Arg66 of the target, a positively charged residue on a strand, is touched by more of the starting binder's side chains than any other residue in the site. The target is the large ribosomal subunit protein eL33 from Candidatus Parvarchaeota. Its site is rich in positive charge (Arg39, Lys50, Lys55, Arg66 and Arg68), with a smaller nonpolar part around Ile36, Val52 and Val54. The structures, and every binding outcome given here, are computed from models of the target and binder together; none is measured.

Target sequence: MAKIVSYKRGRKTQKMNQAIASIEKVSNREEAGKYIGKRVEIAFSKTSIKGVVVKPHGNRGKVVIRFRRGLPGQAMNREIKLD

Starting binder sequence: MDDEERERKRREMRAMIRYMERYLRKMLKQFDKKIKERGDDDEDVREMRQDISELLDFFRSKIRKAEKRKKFDVKELMQYFKNIIKVFRFYLED

This is the structural model for those sequences.
Amino acid sequence: MAKIVSYKRGRKTQKMNQAIASIEKVSNREEAGKYIGKRVEIAFSKTSIKGVVVKPHGNRGKVVIRFRRGLPGQAMNREIKLD
Amino acid sequence: MDDEERERKRREMRAMIRYMERYLRKMLKQFDKKIKERGDDDEDVREMRQDISELLDFFRSKIRKAEKRKKFDVKELMQYFKNIIKVFRFYLED
Repeated sequence: MAKIVSYKRGRKTQKMNQAIASIEKVSNREEAGKYIGKRVEIAFSKTSIKGVVVKPHGNRGKVVIRFRRGLPGQAMNREIKLD
Repeated sequence: MDDEERERKRREMRAMIRYMERYLRKMLKQFDKKIKERGDDDEDVREMRQDISELLDFFRSKIRKAEKRKKFDVKELMQYFKNIIKVFRFYLED
């Protein structure tokens, strides 16, 4: 079980297709690294968006996920299905 | 275990690592070729390329650390290799 904890943004670009997520029972960078390449899916009422775990974020078990499309503004704290 | 067997295992490990690095470079060439053929100059594609470069640097860092410690965890290295390929595949499916 994973969930979005923040959107990932840069000063030069506002990319809404990347997010930082927490993963249940994952609390350090080494464990987060094992999730690189995992396919993910986030569901909304009438559609879903697929993504992939790209890399660890920080040292507390967070990951960066890149999605195929931009996330709507209501994605915060939404659960993410891991394959 | 004698010195010849120990040396043989080391040669086999280095050959496996060279194969994995060669395979990843080949996949990177395929990714770059696909980008060039599509004529994609958008910033999202450049960020995807940067993500892949960071993953390759991460893999090389793992190899360097294992060499410094003179201890290789084959299962761990193979898992990182497979995981990087999965990111490549996700990006190439587009």

The binder is a 94-residue minibinder that meets the target through helices 2 and 3. On helix 2, Asp44, Glu47 and Asp51 form salt bridges with Arg66, Met48 packs against it, Glu54 pairs with Lys55, and Leu55 covers Ile36. On helix 3, Asn83 hydrogen-bonds to the backbone of Ile36, Lys86 packs on Gly37, Phe90 covers Arg39, Lys50, Gly51, Val52 and Arg68, Tyr91 contacts Arg66, and Glu93 pairs with Arg39 and Arg68. This design is the first parent.

The first variant combines Glu43 to Met and Glu47 to Met on helix 2 with Phe90 to Leu on helix 3. It is predicted to impair binding, so the parent stays. Glu47 had bonded to target Gln18 and Arg66; Met47 packs on Gly10 instead. Leu90 keeps only Arg39 and Val52 of the surface Phe90 covered. Met43 loses a light contact with Lys12. Uncharged Met cannot pair with Arg66, which may explain part of the loss.

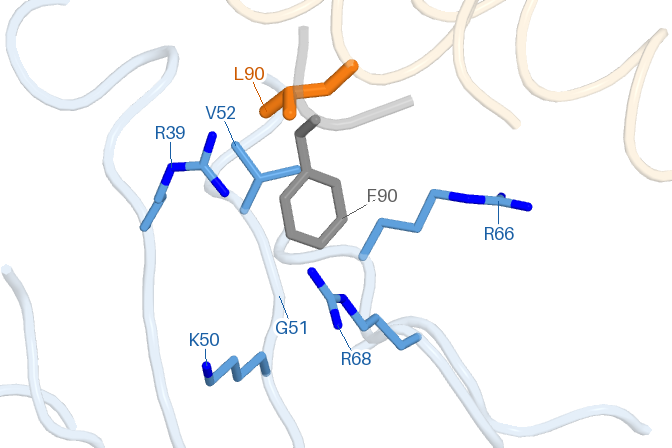
Phe90 to Leu, with the old side chain gray, the new one orange and target residues Arg39, Lys50, Gly51, Val52, Arg66 and Arg68 blue. Throughout, dashed lines are the polar contacts of just the one model drawn; the text counts only contacts that most of the models share.

Next come three helix 2 replacements: Glu43 to Lys, Asp44 to Glu and Met48 to Leu. Together they are predicted to impair binding strongly, and the parent is kept. Asp44 had bonded to Asn17 and Arg66, whereas Glu44 pairs with Lys15. Leu48 no longer reaches Arg66, and Lys43 makes only slight contact with Thr13. Lys43 also brings positive charge to a basic surface, a likely handicap.

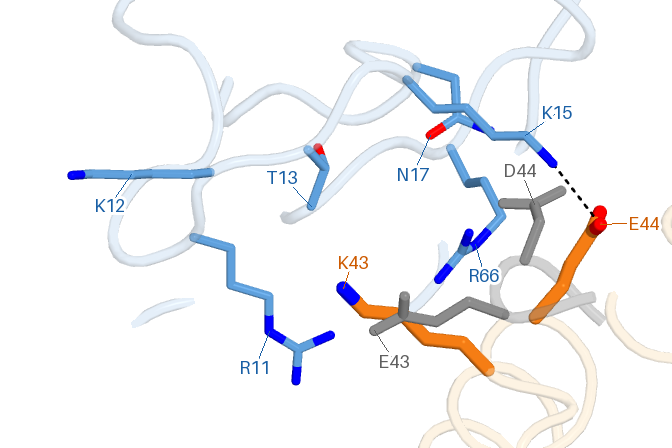
Asp44 to Glu and Glu43 to Lys, near target residues Arg11, Lys12, Thr13, Lys15, Asn17 and Arg66.

The following variant carries Glu43 to Arg and Leu55 to Ala on helix 2, and Glu76 to Asp on helix 3. It is predicted to impair binding and is dropped. Arg43 packs on Lys12, and Asp44 loses its bonds to Asn17 and Arg66. Ala55 leaves only a light touch on Ile36 and Val54. Asp76 sits lightly by Lys34, where Glu76 had faced the like charge of Glu30. Ala is smaller than Leu, so weaker cover of Ile36 is one plausible cause.

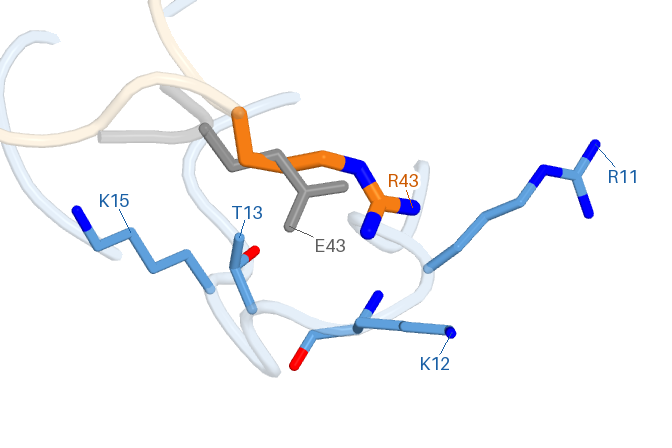
Glu43 to Arg, near target residues Arg11, Lys12, Thr13 and Lys15.

Glu43 to Phe on helix 2 is then joined with Asn83 to Phe and Phe90 to Met on helix 3. Binding is predicted to be strongly impaired; the parent remains. The model finds no reliable placement for this binder, so its new contacts cannot be read. What is at stake is Asn83's hydrogen bond to the Ile36 backbone, which a Phe side chain cannot make, and Phe90's broad cover.

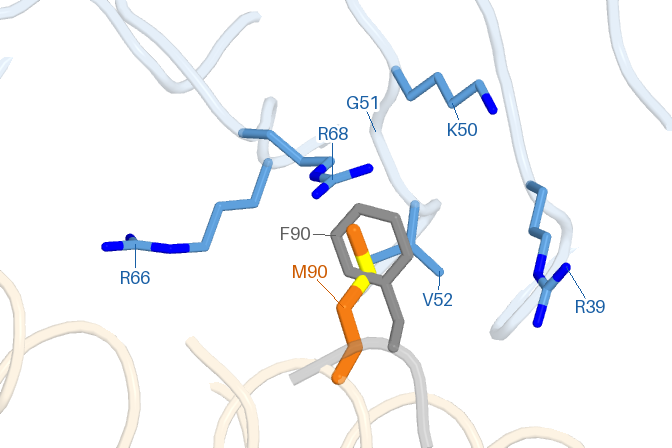
Phe90 to Met, near target residues Arg39, Lys50, Gly51, Val52, Arg66 and Arg68.

Leu55 to Glu, Asn83 to Gln and Phe90 to Ala form the next variant, which is predicted to impair binding strongly and is not carried forward. Again the placement is too uncertain to interpret contact by contact. The parent's Leu55 and Asn83 both pack on Ile36, and Phe90 spans the surface from Arg39 to Arg68. Ala is far smaller than Phe, and Glu puts a charge where Leu met a nonpolar residue; either may contribute.

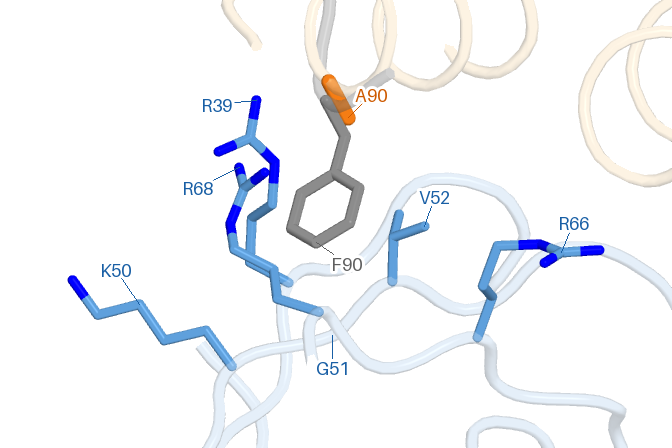
Phe90 to Ala, with the variant laid onto the earlier design's pose, near target residues Arg39, Lys50, Gly51, Val52, Arg66 and Arg68.

Another variant brings together Asp51 to Tyr and Leu55 to Ile on helix 2 and Glu93 to Met near the end of helix 3. The combination is predicted to impair binding strongly, leaving the parent in place. No dependable pose emerges. Asp51 had paired with Arg66 and Glu93 with Arg39 and Arg68; neither Tyr nor Met carries the negative charge for those salt bridges, which probably matters.

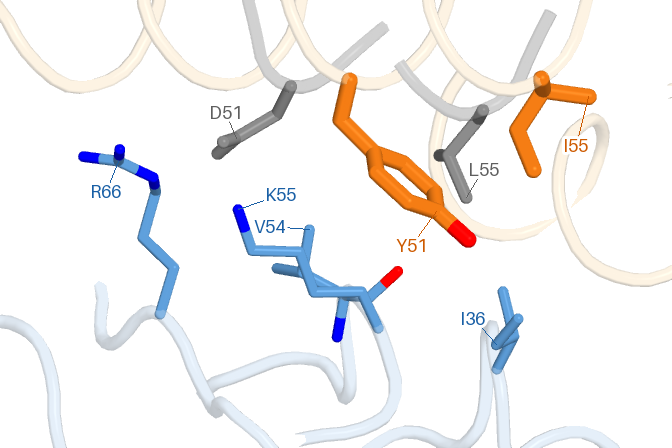
Asp51 to Tyr and Leu55 to Ile, with the variant laid onto the earlier design's pose, near target residues Ile36, Val54, Lys55 and Arg66.

Asp44 to Gln on helix 2 is next combined with Arg89 to Glu on helix 3 and Asp94 to Glu in the final loop. Binding is predicted to be about unchanged, and the parent is retained. Gln44 keeps the hydrogen bond to Asn17 but loses the salt bridge with Arg66. Glu89 and Glu94 only graze Arg39 and Arg68, as the old residues did. Glu47 and Asp51 still pair with Arg66, which may cushion the loss.

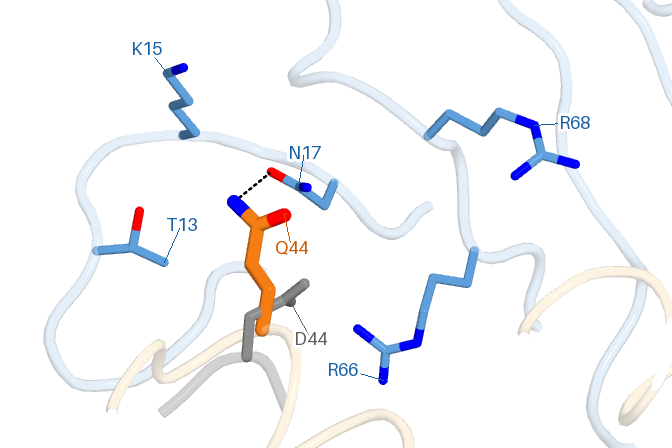
Asp44 to Gln, near target residues Thr13, Lys15, Asn17, Arg66 and Arg68.

Glu54 to Ser, Asn83 to Leu and Glu93 to Gly follow. This variant is predicted to impair binding strongly, so the parent stands. Ser54 makes only light contact with Lys55, and Gly93 does little more at Arg68. Leu83 packs on Lys34 and Ile36 but gives up the hydrogen bond to the Ile36 backbone. Two negative charges disappear from a basic surface, a likely part of the cost.

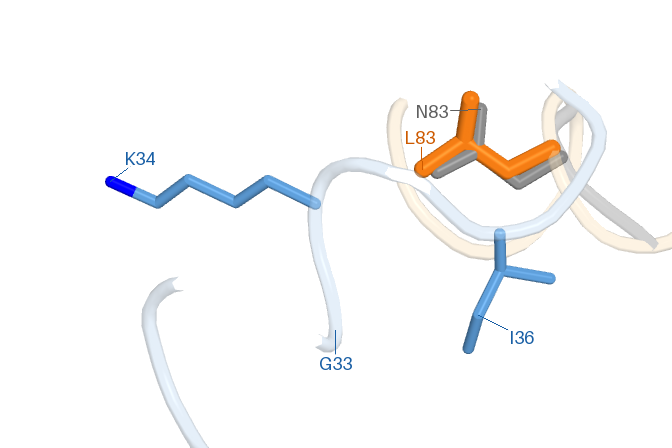
Asn83 to Leu, near target residues Gly33, Lys34 and Ile36.

Three helix 3 replacements, Asn83 to Ile, Lys86 to Thr and Val87 to Ile, are predicted to impair binding strongly when made together; the parent is unchanged. The modeled placement is unreliable. In the parent, Lys86 packs on Gly37, while Val87 lies lightly against Ile36, Gly37, Val52 and Val53. Ile83 cannot make Asn83's side-chain hydrogen bond, a possible factor, though the effects of the three are not separated.

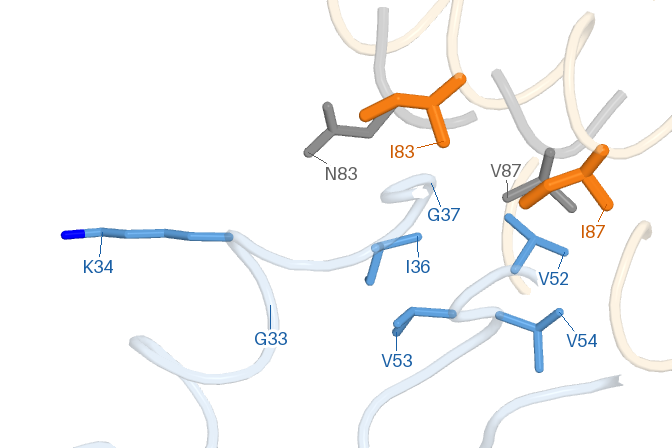
Asn83 to Ile and Val87 to Ile, near target residues Gly33, Lys34, Ile36, Gly37, Val52, Val53 and Val54.

The variant with Met48 to Trp, Leu55 to Ile and Asn83 to Phe is predicted to impair binding strongly and is set aside. Trp48 still packs on Arg66, Ile55 on Ile36 and Val54, and Phe83 on Lys34 and Ile36. Lys62 even gains a salt bridge with Glu30. Yet Asp44 loses both its bonds, and Phe83 lacks the polar group needed to bond the Ile36 backbone. Lost polar contacts may therefore outweigh the added packing.

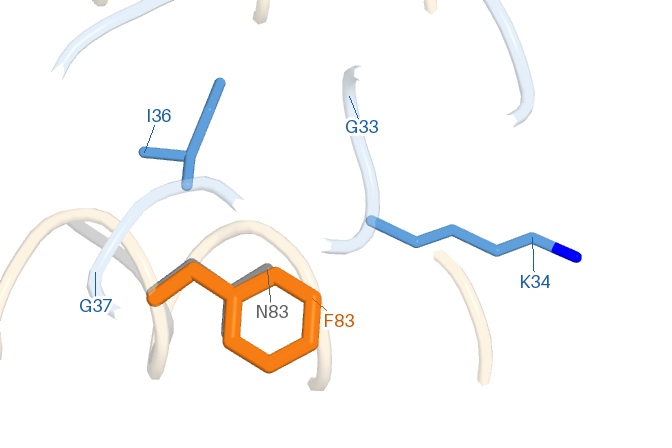
Asn83 to Phe, near target residues Gly33, Lys34, Ile36 and Gly37.

Asp51 to Ile on helix 2, with Val87 to Glu and Phe90 to Gln on helix 3, is likewise predicted to impair binding strongly. The parent is kept. With no trustworthy pose, only the parent's contacts can guide interpretation: Asp51 pairs with Arg66, Val87 lies by a largely nonpolar patch, and Phe90 spreads over its neighbors. Ile51 removes a negative charge that had met Arg66, a probable weakness.

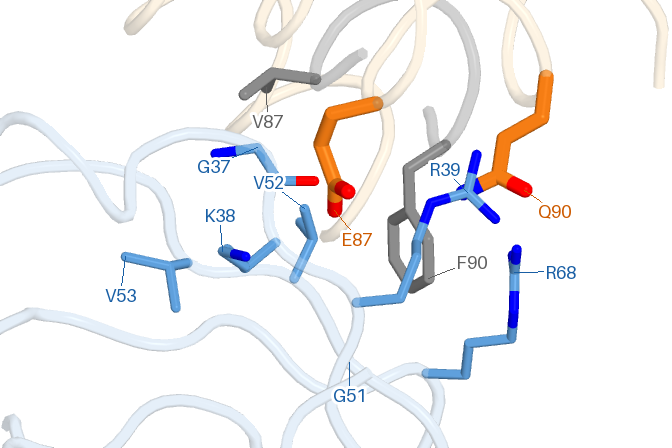
Phe90 to Gln and Val87 to Glu, with the variant laid onto the earlier design's pose, near target residues Gly37, Lys38, Arg39, Gly51, Val52, Val53 and Arg68.

In the next variant, Glu47 to Tyr and Asp51 to Ile on helix 2 accompany Arg89 to Tyr on helix 3. It is predicted to impair binding strongly, and the parent does not change. Tyr47 keeps a hydrogen bond to Gln18 and Ile51 still packs on Val54, but both salt bridges with Arg66 are gone. Tyr89 loses Arg89's slight contact with Arg39. The missing negative charge around Arg66 is the likeliest explanation.

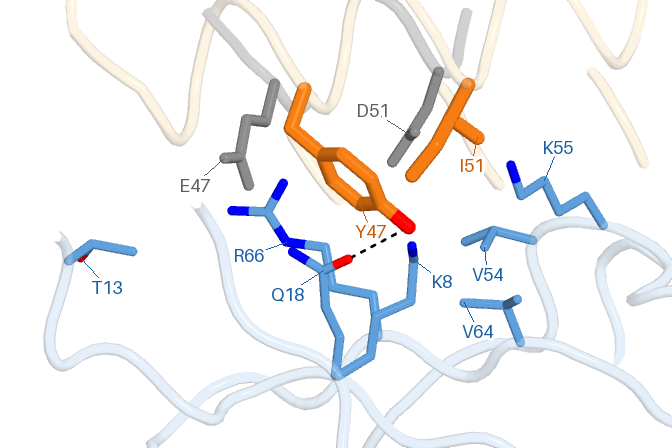
Glu47 to Tyr and Asp51 to Ile, near target residues Lys8, Thr13, Gln18, Val54, Lys55, Val64 and Arg66.

Met48 to Glu, Lys86 to Tyr and Phe90 to Lys make up a variant predicted to impair binding strongly, so it is not adopted. The binder shifts on the target. Glu48 gains a salt bridge with Arg66, and Tyr86 packs on Arg39 and Val52, but Asp44 loses its bonds to Asn17 and Arg66. Lys90 replaces Phe90's broad packing with a positive charge near Arg68, where repulsion is likely.

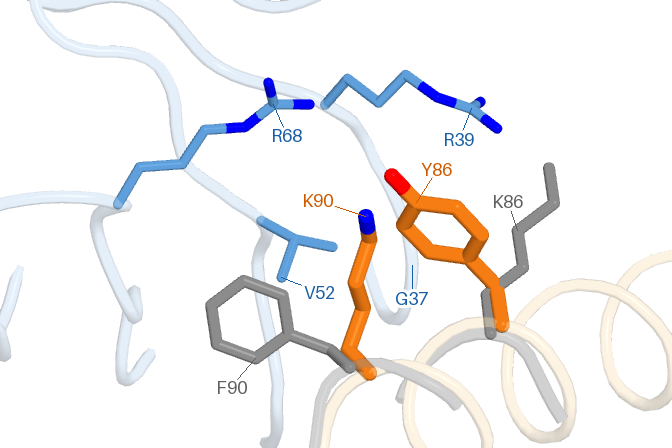
Phe90 to Lys and Lys86 to Tyr, with the old binder laid onto the new pose, near target residues Gly37, Arg39, Val52 and Arg68.

Met27 to Ala on helix 1 is paired with Tyr80 to Leu and Tyr91 to Phe on helix 3. Binding is predicted to stay about the same, and the parent is retained. Position 27 has no lasting contact before or after, and position 80 touches the target only lightly. Phe91 loses the hydrogen bond to Arg66 but packs on Val54 and Arg66. Keeping an aromatic ring there may offset the lost bond.

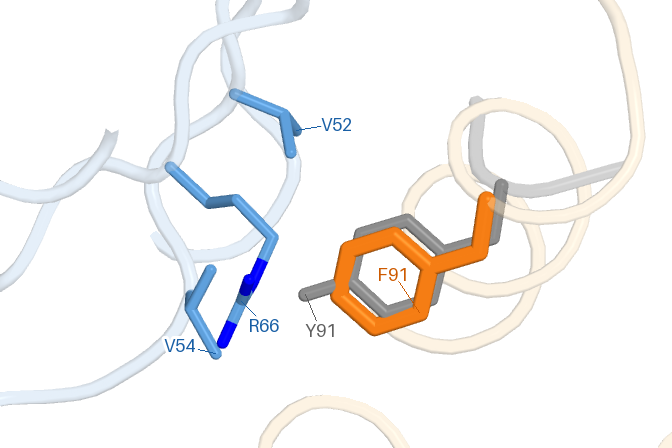
Tyr91 to Phe, near target residues Val52, Val54 and Arg66.

The variant with Glu54 to Arg, Val87 to Met and Phe90 to Tyr is predicted to impair binding strongly; the parent holds. Its pose is not reliable. Glu54 had formed a salt bridge with Lys55, and Arg54 would set positive charge against positive charge, a likely problem. Tyr90 retains an aromatic ring, but its own effect cannot be separated from the other two.

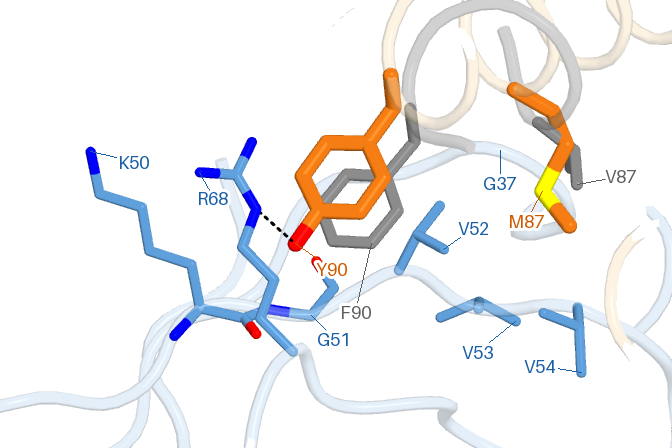
Phe90 to Tyr and Val87 to Met, near target residues Gly37, Lys50, Gly51, Val52, Val53, Val54 and Arg68.

Phe58 to Leu on helix 2, Tyr80 to Leu on helix 3 and Asp94 to Gln in the loop come next. This variant is predicted to improve binding, and all three replacements pass into the new parent. Leu58 and Leu80 each touch Ile36 lightly, Gln94 stays close to Arg68 without firm contact, and Glu43 now packs on Lys12. These small changes do not clearly explain the gain.

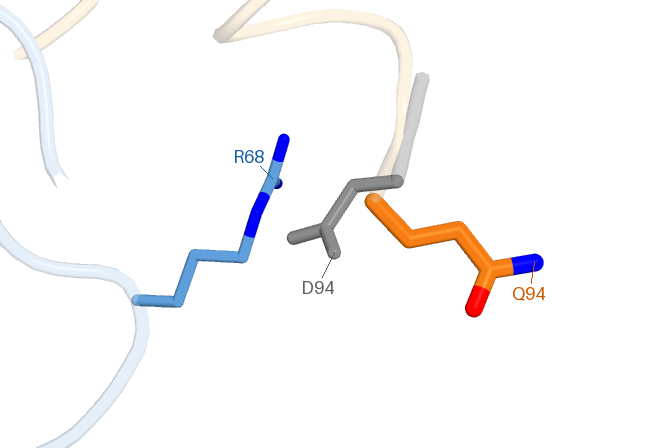
Asp94 to Gln, near target residue Arg68.

On that parent, Glu54 to Asp, Arg89 to Gln and Tyr91 to His are made together. They are predicted to improve binding again, and all three are carried forward. Asp54 keeps the salt bridge with Lys55, Gln89 still only brushes Arg39, and His91 packs on Arg66 without Tyr91's hydrogen bond. Asp51 now also packs on Arg66, Val87 on Val52 and Gln94 on Arg68, while Asp44 and Met48 lose their contacts with Arg66 and Glu47 its bond to Gln18. The added packing may outweigh those losses, but no single replacement can be credited.

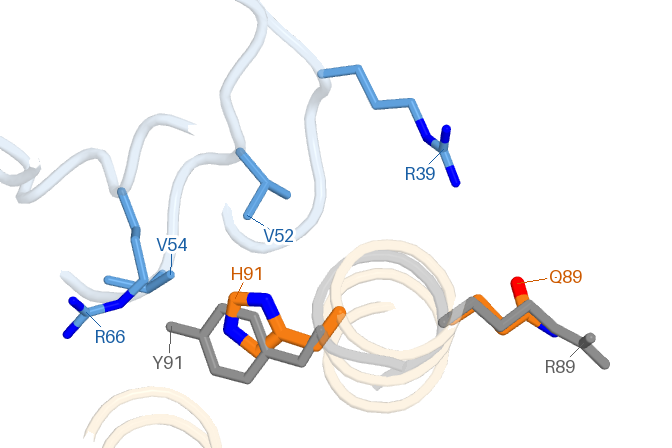
Tyr91 to His and Arg89 to Gln, near target residues Arg39, Val52, Val54 and Arg66.

This last variant is the overall best, with a confidently modeled interface and predicted binding far better than the starting design's. It differs from the start by Glu54 to Asp, Phe58 to Leu, Tyr80 to Leu, Arg89 to Gln, Tyr91 to His and Asp94 to Gln.

Final binder sequence: MDDEERERKRREMRAMIRYMERYLRKMLKQFDKKIKERGDDDEDVREMRQDISDLLDLFRSKIRKAEKRKKFDVKELMQLFKNIIKVFQFHLEQ

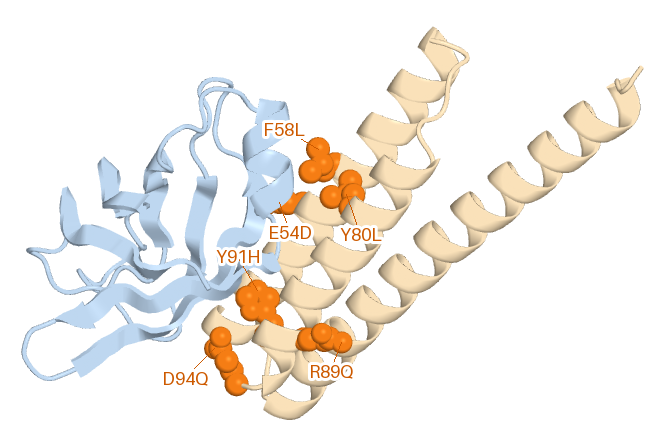
The whole final complex, with the target pale blue, the binder pale orange and the side chains that differ from the start shown as orange spheres.

The predictions favor a binder that answers this target's positive charge with well-placed acids. Glu47 and Asp51 serve Arg66, an acid at position 54 serves Lys55, and Glu93 serves Arg39 and Arg68. Every variant that removes one of these charges is predicted to bind worse, though always alongside other replacements. At position 54, Asp is as compatible with the salt bridge as Glu. Asp44 seems less essential: Gln44 appears in a variant of unchanged predicted binding, and the final design lacks the Asp44 salt bridge.

Position 90 favors Phe, with its broad aromatic surface; Leu, Met, Ala, Gln, Lys and Tyr all appear only in impaired variants. Asn83 is best kept for its side-chain bond to the Ile36 backbone, since Gln, Leu, Ile and Phe fare no better there. Leu55 suits Ile36, and Val87 and Lys86 also look worth keeping, although none of these was tested alone. Position 91 is more tolerant, accepting Phe or His while an aromatic ring stays on Arg66. Light contacts at the edge, such as positions 80, 89 and 94, leave room for change.

What to avoid is added positive charge near Lys55 or Arg68, nonpolar substitutes for the acids facing Arg66, and extra packing bought by giving up the Asn83 bond.